# Redesigning a nanobody against a Chryseobacterium YD repeat-containing protein

The target is a YD repeat-containing protein from Chryseobacterium, or possibly one domain of it: MNISYYDFQNLTDRQTQYELVLTHGRIISERMVSQSRYVLYEISNFSVELIYDNMHNKIIGMNLFEKHSSYR

The starting nanobody, numbered sequentially along its chain: QVQLVESGGGPVEAGGSLRLSCAASGRGLEDYVIAWFRQAPGKEREFLSVLGWSGLILSIADSVKGRFTMSRDPAKITVYLQMNGLKPEDTAVYYCAALPLVNFRGYTRPSGYDDWGQGTQVTVSS

Here is the predicted structure of the unmutated complex.
Amino acid sequence: MNISYYDFQNLTDRQTQYELVLTHGRIISERMVSQSRYVLYEISNFSVELIYDNMHNKIIGMNLFEKHSSYR
Amino acid sequence: QVQLVESGGGPVEAGGSLRLSCAASGRGLEDYVIAWFRQAPGKEREFLSVLGWSGLILSIADSVKGRFTMSRDPAKITVYLQMNGLKPEDTAVYYCAALPLVNFRGYTRPSGYDDWGQGTQVTVSS
């Protein structure tokens, strides 16, 4: 799927955003902070970081990065 | 934990259609994806399709693409598998299964799914 950063950002449904990231994203890196796992995905020409709550086994949020080079 | 009950199976003539239902209940249904699998006698369970809570079809197997599709009722309790153009080789027990969204990368493997229905038999006559 080719989707622009702005088209992704304009999706009004967070659940749809999570599903698109998981279906089309490539894992770049992950890190643990306390009980949360932050996983960085690459999608087309931008990046999305999903935040996993390990205690409740669910996705609790995300961060968007307009360009891949902004995340090492 | 999700409870799943399939229905709608039965005999059907080749070329015919059936719609299977999967009634889902339990806490946190929005945190799961629902998939259909099938198992013919003597074969391993075969992934068919997976639907997200959003209503998006997230993946569908090439073997049934164009003939099978998924949908979800407005209340999001029931997931459907619409099967068209049925062939004798579609004869199998059909299962719905639930996978936590956080484990999505394993969606084609039966071992990744936490919860399964009991199955519903589809028998396609020539």
């Amino acid at each position: 799927m080719n989707i622009s950063y702005y088209d992704f950002q304009n999706l009004t449904d967070r659940q749809t955003q999570y599903e698109l990231v998981l279906t089309h994203g490539r894992i770049i890196s992950e890190r643990m902070v306390s009980q949360s796992r932050y996983v960085l995905y690459e999608i087309s020409n931008f990046s999305v970081e999903l935040i996993y709550d390990n205690m409740h086994n669910k996705i609790i949020g995300m961060n968007l990065f307009e360009k891949h080079s902004s995340y090492r | 934990q999700v409870q799943l009950v399939e229905s709608g199976g039965g005999p059907v003539e080749a070329g015919g259609s059936l719609r299977l239902s999967c009634a889902a209940s339990g806490r946190g249904l929005e945190d799961y994806v629902i998939a259909w699998f099938r198992q013919a006698p003597g074969k391993e369970r075969e992934f068919l399709s997976v639907l997200g809570w959003s209503g998006l079809i997230l993946s569908i197997a090439d073997s049934v693409k164009g003939r099978f599709t998924m949908s979800r009722d407005p209340a999001k309790i029931t997931v459907y598998l619409q099967m068209n153009g049925l062939k004798p080789e579609d004869t199998a027990v059909y299962y719905c299964a639930a996978l936590p969204l956080v484990n999505f990368r394993g969606y084609t493997r039966p071992s990744g799914y936490d919860d399964w229905g009991q199955g519903t038999q589809v028998t396609v006559s020539s």

All structures and binding effects here are computed rather than measured.

## D to E at position 31, F to N at position 104

What do a longer acid and a small amide do? The variant ranks far worse than the starting design, our first reference. Binder E31 keeps the salt bridge to target K58 but loses the packing against it. Binder F104 rests on target L22 and T23, whereas N104 finds no lasting partner, suggesting that an amide suits this patch poorly.

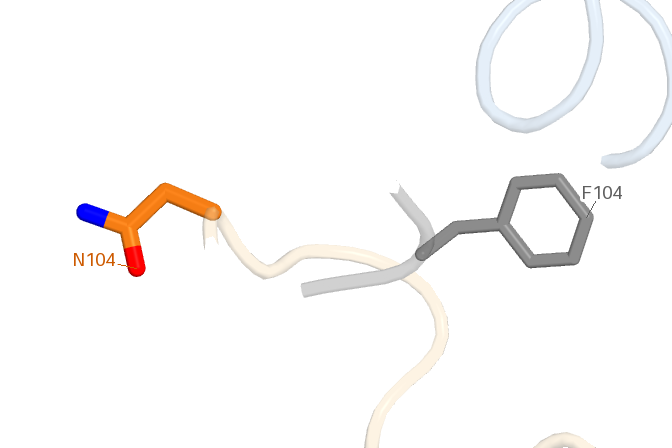
F to N at position 104, with the old binder overlaid on the new pose; old side chains are gray, new ones orange and target residues blue, though none is close enough to draw here. Here and below, any dashes link polar atoms that lie close in one sampled model; the text counts only contacts that most of the models share.

## S to N at position 54, L to I at position 56

How do two modest replacements in the CDR2 loop fare? Together they rank far worse, with no reliable pose. In the reference, binder S54 touches target T16 and hydrogen bonds to E19, while binder L56 meets target L20. The longer asparagine may disturb those hydrogen bonds.

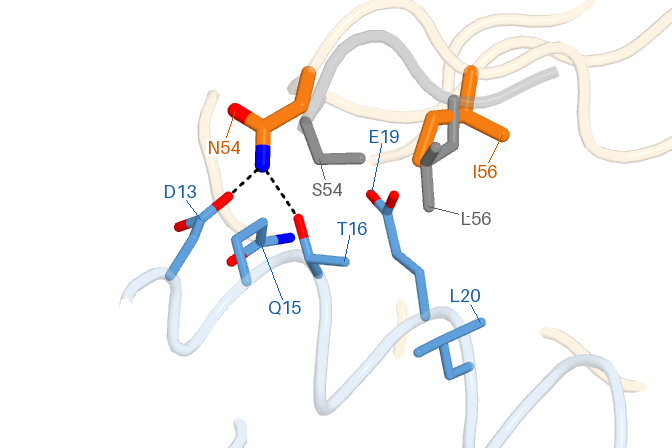
S to N at position 54 and L to I at position 56, near target T16, E19 and L20.

## L to I at position 101, F to I at position 104

Can isoleucine stand in for two hydrophobic CDR3 residues? This variant ranks far worse and cannot be placed with confidence. The reference's L101 contacts target E19, L22 and I59, and its F104 shares L22. Both replacements are still hydrophobic, so shape probably matters too.

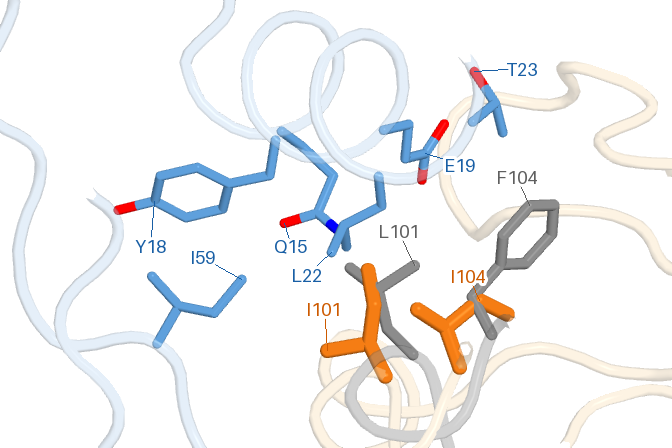
L to I at position 101 and F to I at position 104, near target E19, L22, T23 and I59.

## L to G at position 99, R to P at position 105, D to A at position 114

What happens with glycine, proline and alanine in CDR3? The ranking is far worse, and the pose uncertain. Of the original binder residues, only R105 has a steady contact, with target I27. Glycine loosens a backbone and proline restricts it, so the loop's shape may also change.

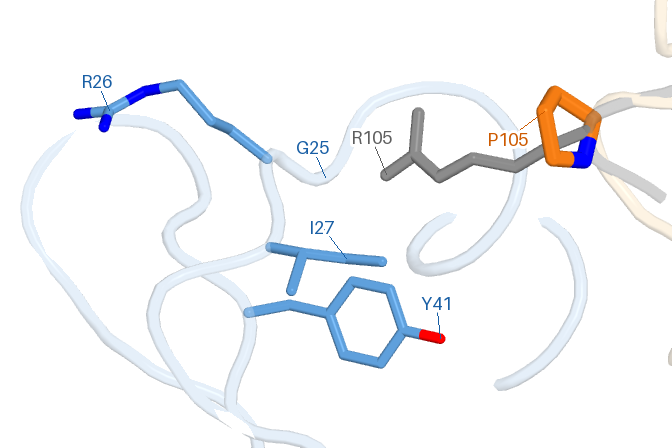
R to P at position 105, near target R26, I27 and Y41.

## L to A at position 56, L to M at position 58, F to Y at position 104

What comes of exchanging two leucines and adding a hydroxyl to the ring? The variant ranks better and becomes the reference, carrying all three replacements forward.

Binder A56 keeps the contact with target L20, and both it and neighboring I57 gain packing and backbone hydrogen bonds with target E19. Meanwhile, binder M58 and L101 lose E19, and binder Y104 keeps target L22 but loses T23. Closer backbone engagement plausibly outweighs these losses, though no single replacement can take the credit.

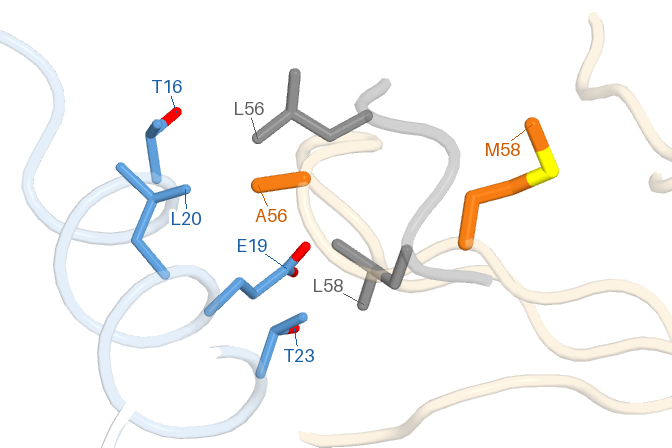
L to A at position 56 and L to M at position 58, near target E19, L20 and T23.

## G to K at position 52, I to T at position 57, Y to W at position 104

Does the interface accept lysine, threonine and a larger ring? The combination ranks far worse, without a dependable pose. In the reference, binder G52 grazes target E19, binder I57 lies against E19 and L22, and binder Y104 meets L22. Crowding at 52 or 104, or reduced hydrophobic contact at 57, could be responsible.

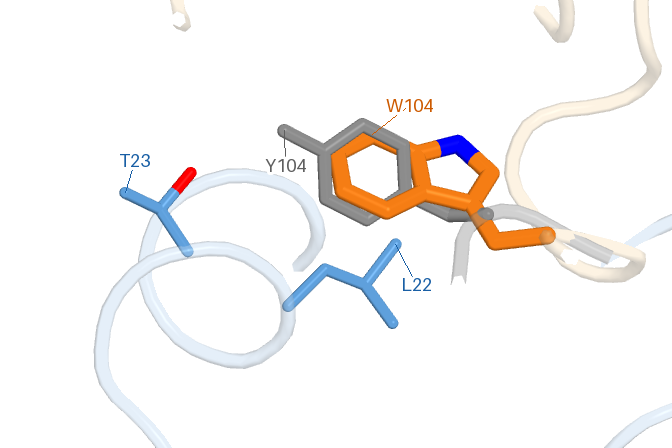
Y to W at position 104, overlaid on the reference pose near target L22 and T23.

## Y to F at position 104, Y to N at position 107

What if two tyrosines are replaced? The result ranks far worse. Binder F104 touches target L22 just as tyrosine does, and position 107 has no steady contact before or after, so local contacts do not explain it. Elsewhere, binder E30 and A56 lose backbone hydrogen bonds to target Q15 and E19, respectively, hinting at an indirect effect.

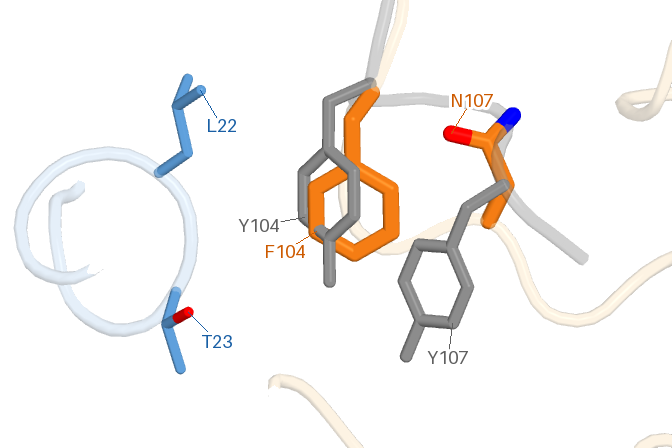
Y to F at position 104 and Y to N at position 107, with target L22 and T23.

## I to W at position 57, P to N at position 100

How does a bulky ring in CDR2 combine with an amide in CDR3? The pair ranks far worse, leaving the pose unresolved. The reference's I57 sits against target E19 and L22, and its P100 against target N57. Tryptophan may crowd the helix, while losing proline may loosen CDR3.

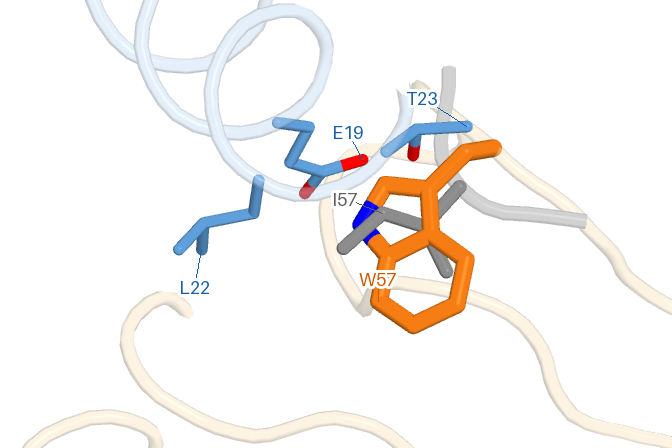
I to W at position 57, overlaid on the reference pose near target E19, L22 and T23.

## A to I at position 56, Y to F at position 104

What about making both positions more hydrophobic? This variant ranks better and is the new reference, with I56, M58 and F104.

Binder I56 keeps target L20, and binder F104 keeps target L22. Binder positions 56 and 57 give up their backbone hydrogen bonds to target E19, but M58 now settles against both E19 and L22. Improved hydrophobic packing may compensate. Since phenylalanine is acceptable here, its earlier poor showing may reflect the accompanying loss of binder Y107.

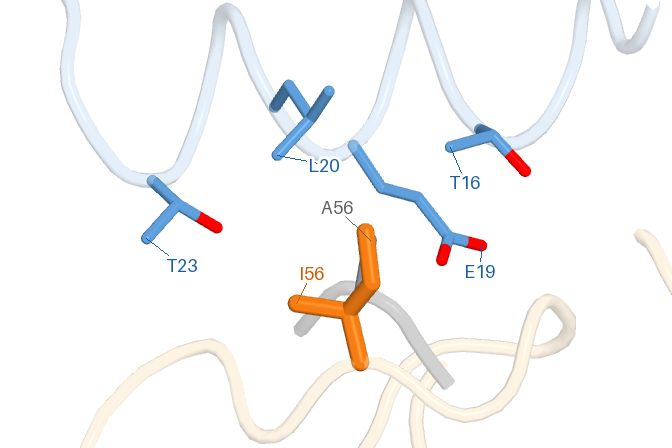
A to I at position 56, near target T16, E19, L20 and T23.

## E to Y at position 30, G to A at position 55

Does added bulk in CDR1 and CDR2 help? No, the variant ranks far worse. Binder position 30 keeps its backbone hydrogen bond to target Q15, and position 55 still skims target E19. However, binder S54 trades a hydrogen bond to E19 for bonds to target D13 and T16, while binder W53 and M58 lose packing on Q15 and E19, respectively. That rearrangement may be the cost.

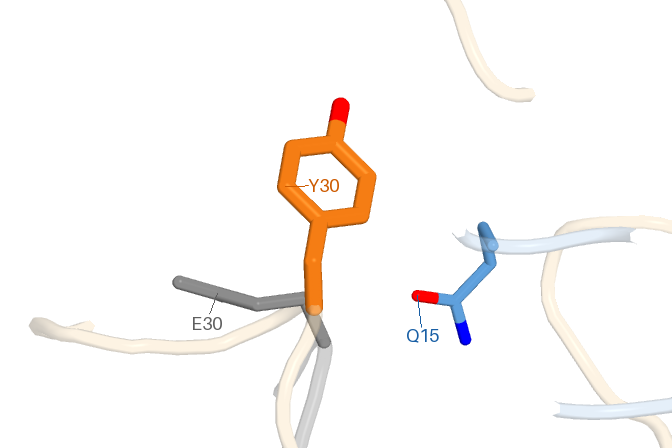
E to Y at position 30, beside target Q15.

## E to D at position 30, I to G at position 56, F to Y at position 104

What do a shorter acid, a glycine and the return of tyrosine bring? They rank far worse, with no trustworthy pose. Glycine removes the side chain that meets target L20 and adds flexibility. It is a plausible cause, since binder E30 engages target Q15 through a backbone hydrogen bond and Y104 appears in an earlier improvement.

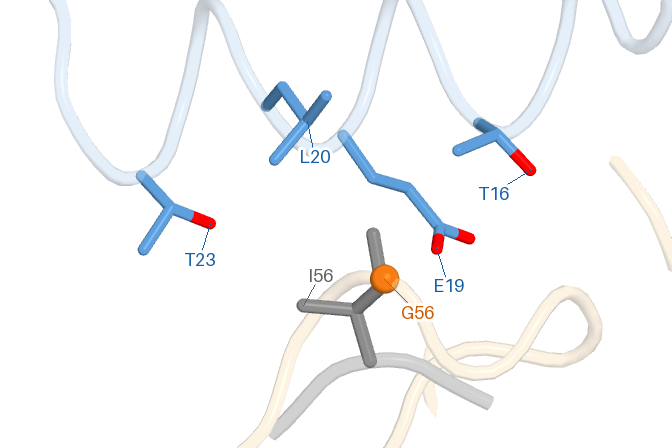
I to G at position 56, near target E19 and L20.

## G to N at position 52, I to V at position 56

Can CDR2 grow at one position and shrink at another? This pairing ranks far worse, and its placement is uncertain. Binder G52 only brushes target E19, but may leave room that the loop needs. Valine might also reach target L20 less well than isoleucine.

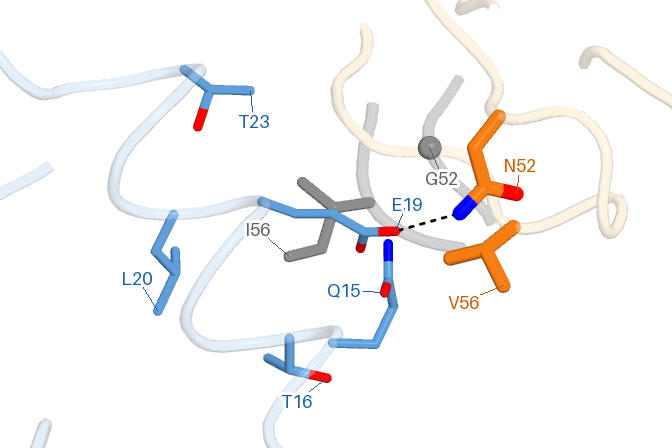
G to N at position 52 and I to V at position 56, near target E19 and L20.

## I to K at position 56, M to L at position 58, L to G at position 99

How does a new positive charge fare alongside leucine and glycine? The variant ranks far worse and lacks a convincing pose. Lysine would put a charge near hydrophobic target L20, and leucine may not reproduce binder M58's fit against target E19 and L22. Binder L99 has no lasting contact, so any effect there is probably indirect.

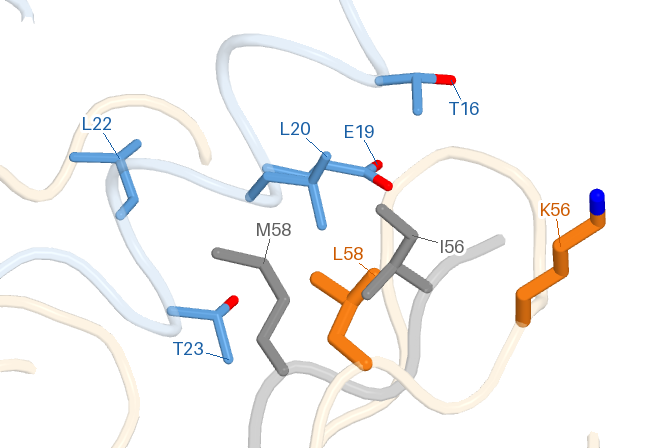
I to K at position 56 and M to L at position 58, near target E19, L20 and L22.

## V to L at position 102, F to L at position 104, R to A at position 105

Will simple aliphatic side chains serve in CDR3? These rank far worse, and no clear pose emerges. In the reference, binder V102 nestles among target Y52, N57 and K58, with a backbone hydrogen bond to R37. Binder F104 covers target L22, while binder R105 touches target I27 and forms a salt bridge with target E30. Alanine cannot make that bridge, and the leucines may fit poorly.

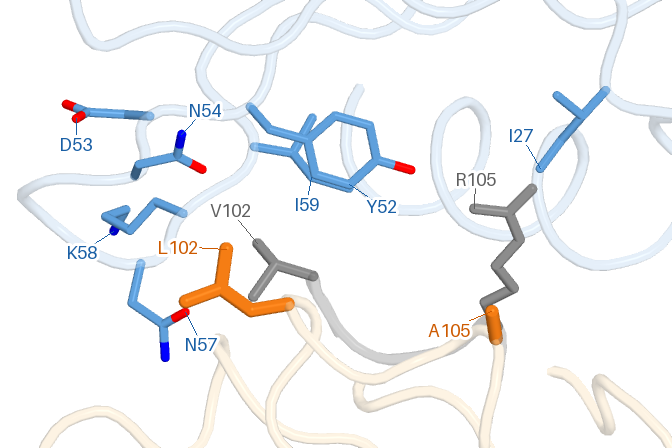
V to L at position 102 and R to A at position 105, overlaid on the reference pose near target I27, Y52, N57 and K58.

## P to L at position 100, L to R at position 101, R to Y at position 105

What if CDR3 loses its proline and its arginine moves earlier? The design ranks far worse, with its pose in doubt. Arginine would bring charge to where binder L101 meets hydrophobic target L22 and I59, and tyrosine cannot form the salt bridge to target E30. Either could contribute, as could a looser loop.

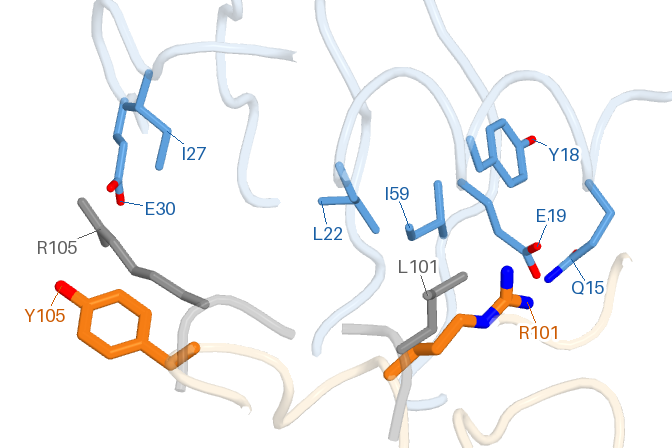
L to R at position 101 and R to Y at position 105, overlaid on the reference pose near target L22, I27, E30 and I59.

## V to L at position 102, R to P at position 105

How do leucine and proline fare with binder F104 left in place? They rank far worse. Binder L102 keeps target Y52 and N57 but loses K58 and the backbone hydrogen bond to R37. Binder P105 holds neither target I27 nor target E30. Both positions lose contacts, so neither can be singled out.

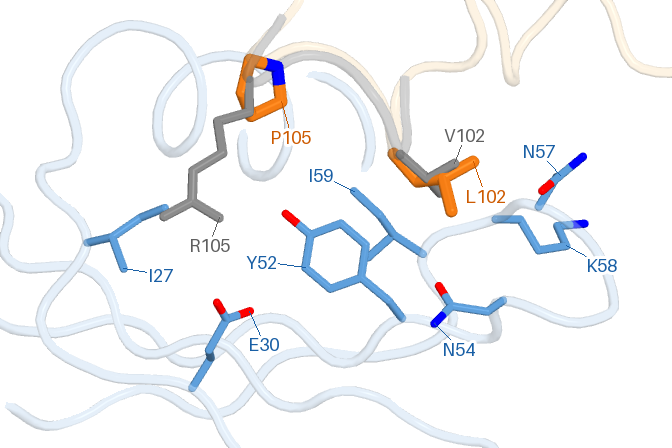
V to L at position 102 and R to P at position 105, near target I27, E30, Y52, N57 and K58.

## G to T at position 52, V to H at position 102

Is there room for two larger, more polar residues? The variant ranks far worse and yields no reliable placement. Histidine may not fit valine's niche among target Y52, N57 and K58, while threonine could crowd CDR2 near target E19.

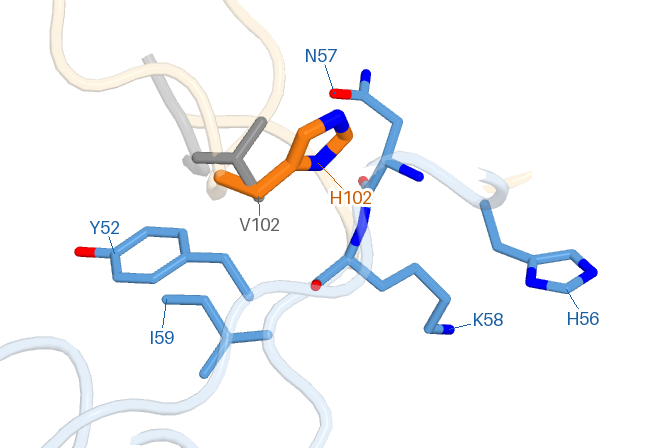
V to H at position 102, overlaid on the reference pose near target Y52, N57 and K58.

## G to L at position 52, S to N at position 54, R to N at position 105

What do a leucine and two asparagines change? The ranking is far worse, with no settled pose. The CDR2 replacements may disrupt binder S54's hydrogen bonds to target E19. Asparagine at 105 lacks the charge and reach with which arginine engages target E30 and I27.

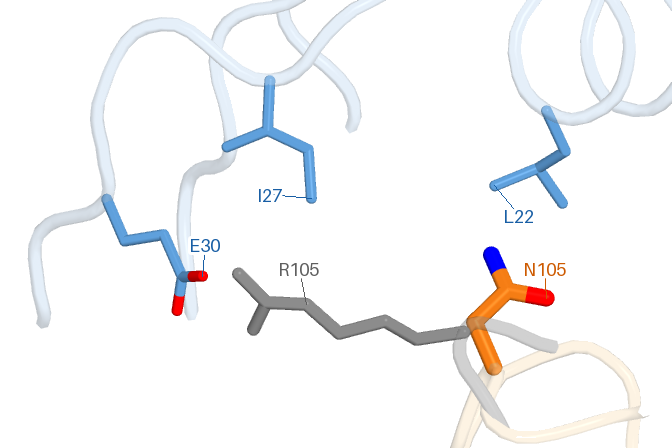
R to N at position 105, overlaid on the reference pose near target L22, I27 and E30.

## The final design

The best design comes from A to I at position 56 with Y to F at position 104: QVQLVESGGGPVEAGGSLRLSCAASGRGLEDYVIAWFRQAPGKEREFLSVLGWSGIIMSIADSVKGRFTMSRDPAKITVYLQMNGLKPEDTAVYYCAALPLVNFRGYTRPSGYDDWGQGTQVTVSS

It ranks far better than the start, and its predicted interface is confident. The net replacements are L to I at position 56 and L to M at position 58.

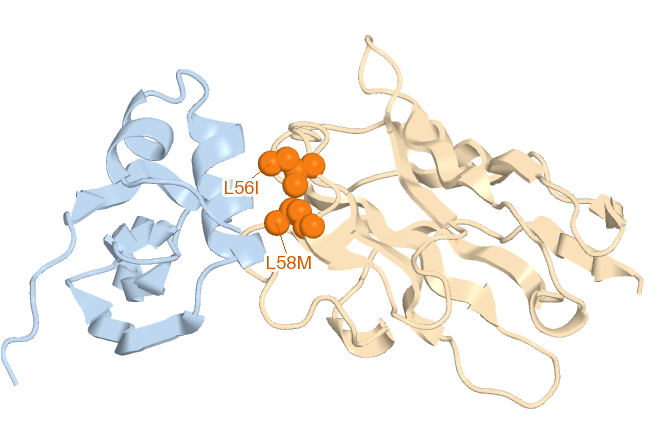
The final complex, with the target pale blue, the binder pale orange and the changed side chains, I56 and M58, as orange spheres.

## What this target wants from a binder

Along the target helix, the predictions favor hydrogen bonds flanked by hydrophobic packing. Binder W53 and the small, polar S54 bond to target E19. Branched binder I56 covers target L20, and flexible binder M58 reaches target E19 and L22. In CDR1, binder E30 makes a backbone hydrogen bond to target Q15, and acidic binder D31 pairs with target K58.

In CDR3, they favor leucine at 101 against target L22 and I59, compact valine at 102 among target Y52, N57 and K58, phenylalanine or tyrosine at 104 on target L22, and arginine at 105 for target I27 and E30.

They disfavor variants that add a side chain at binder position 52, put charge at 56 or 101, enlarge 54 or 102, or remove R105. Binder residues with little direct contact, such as G55, L99, P100 and Y107, may also be worth keeping. Every variant combines replacements, so these preferences for individual positions remain inferences.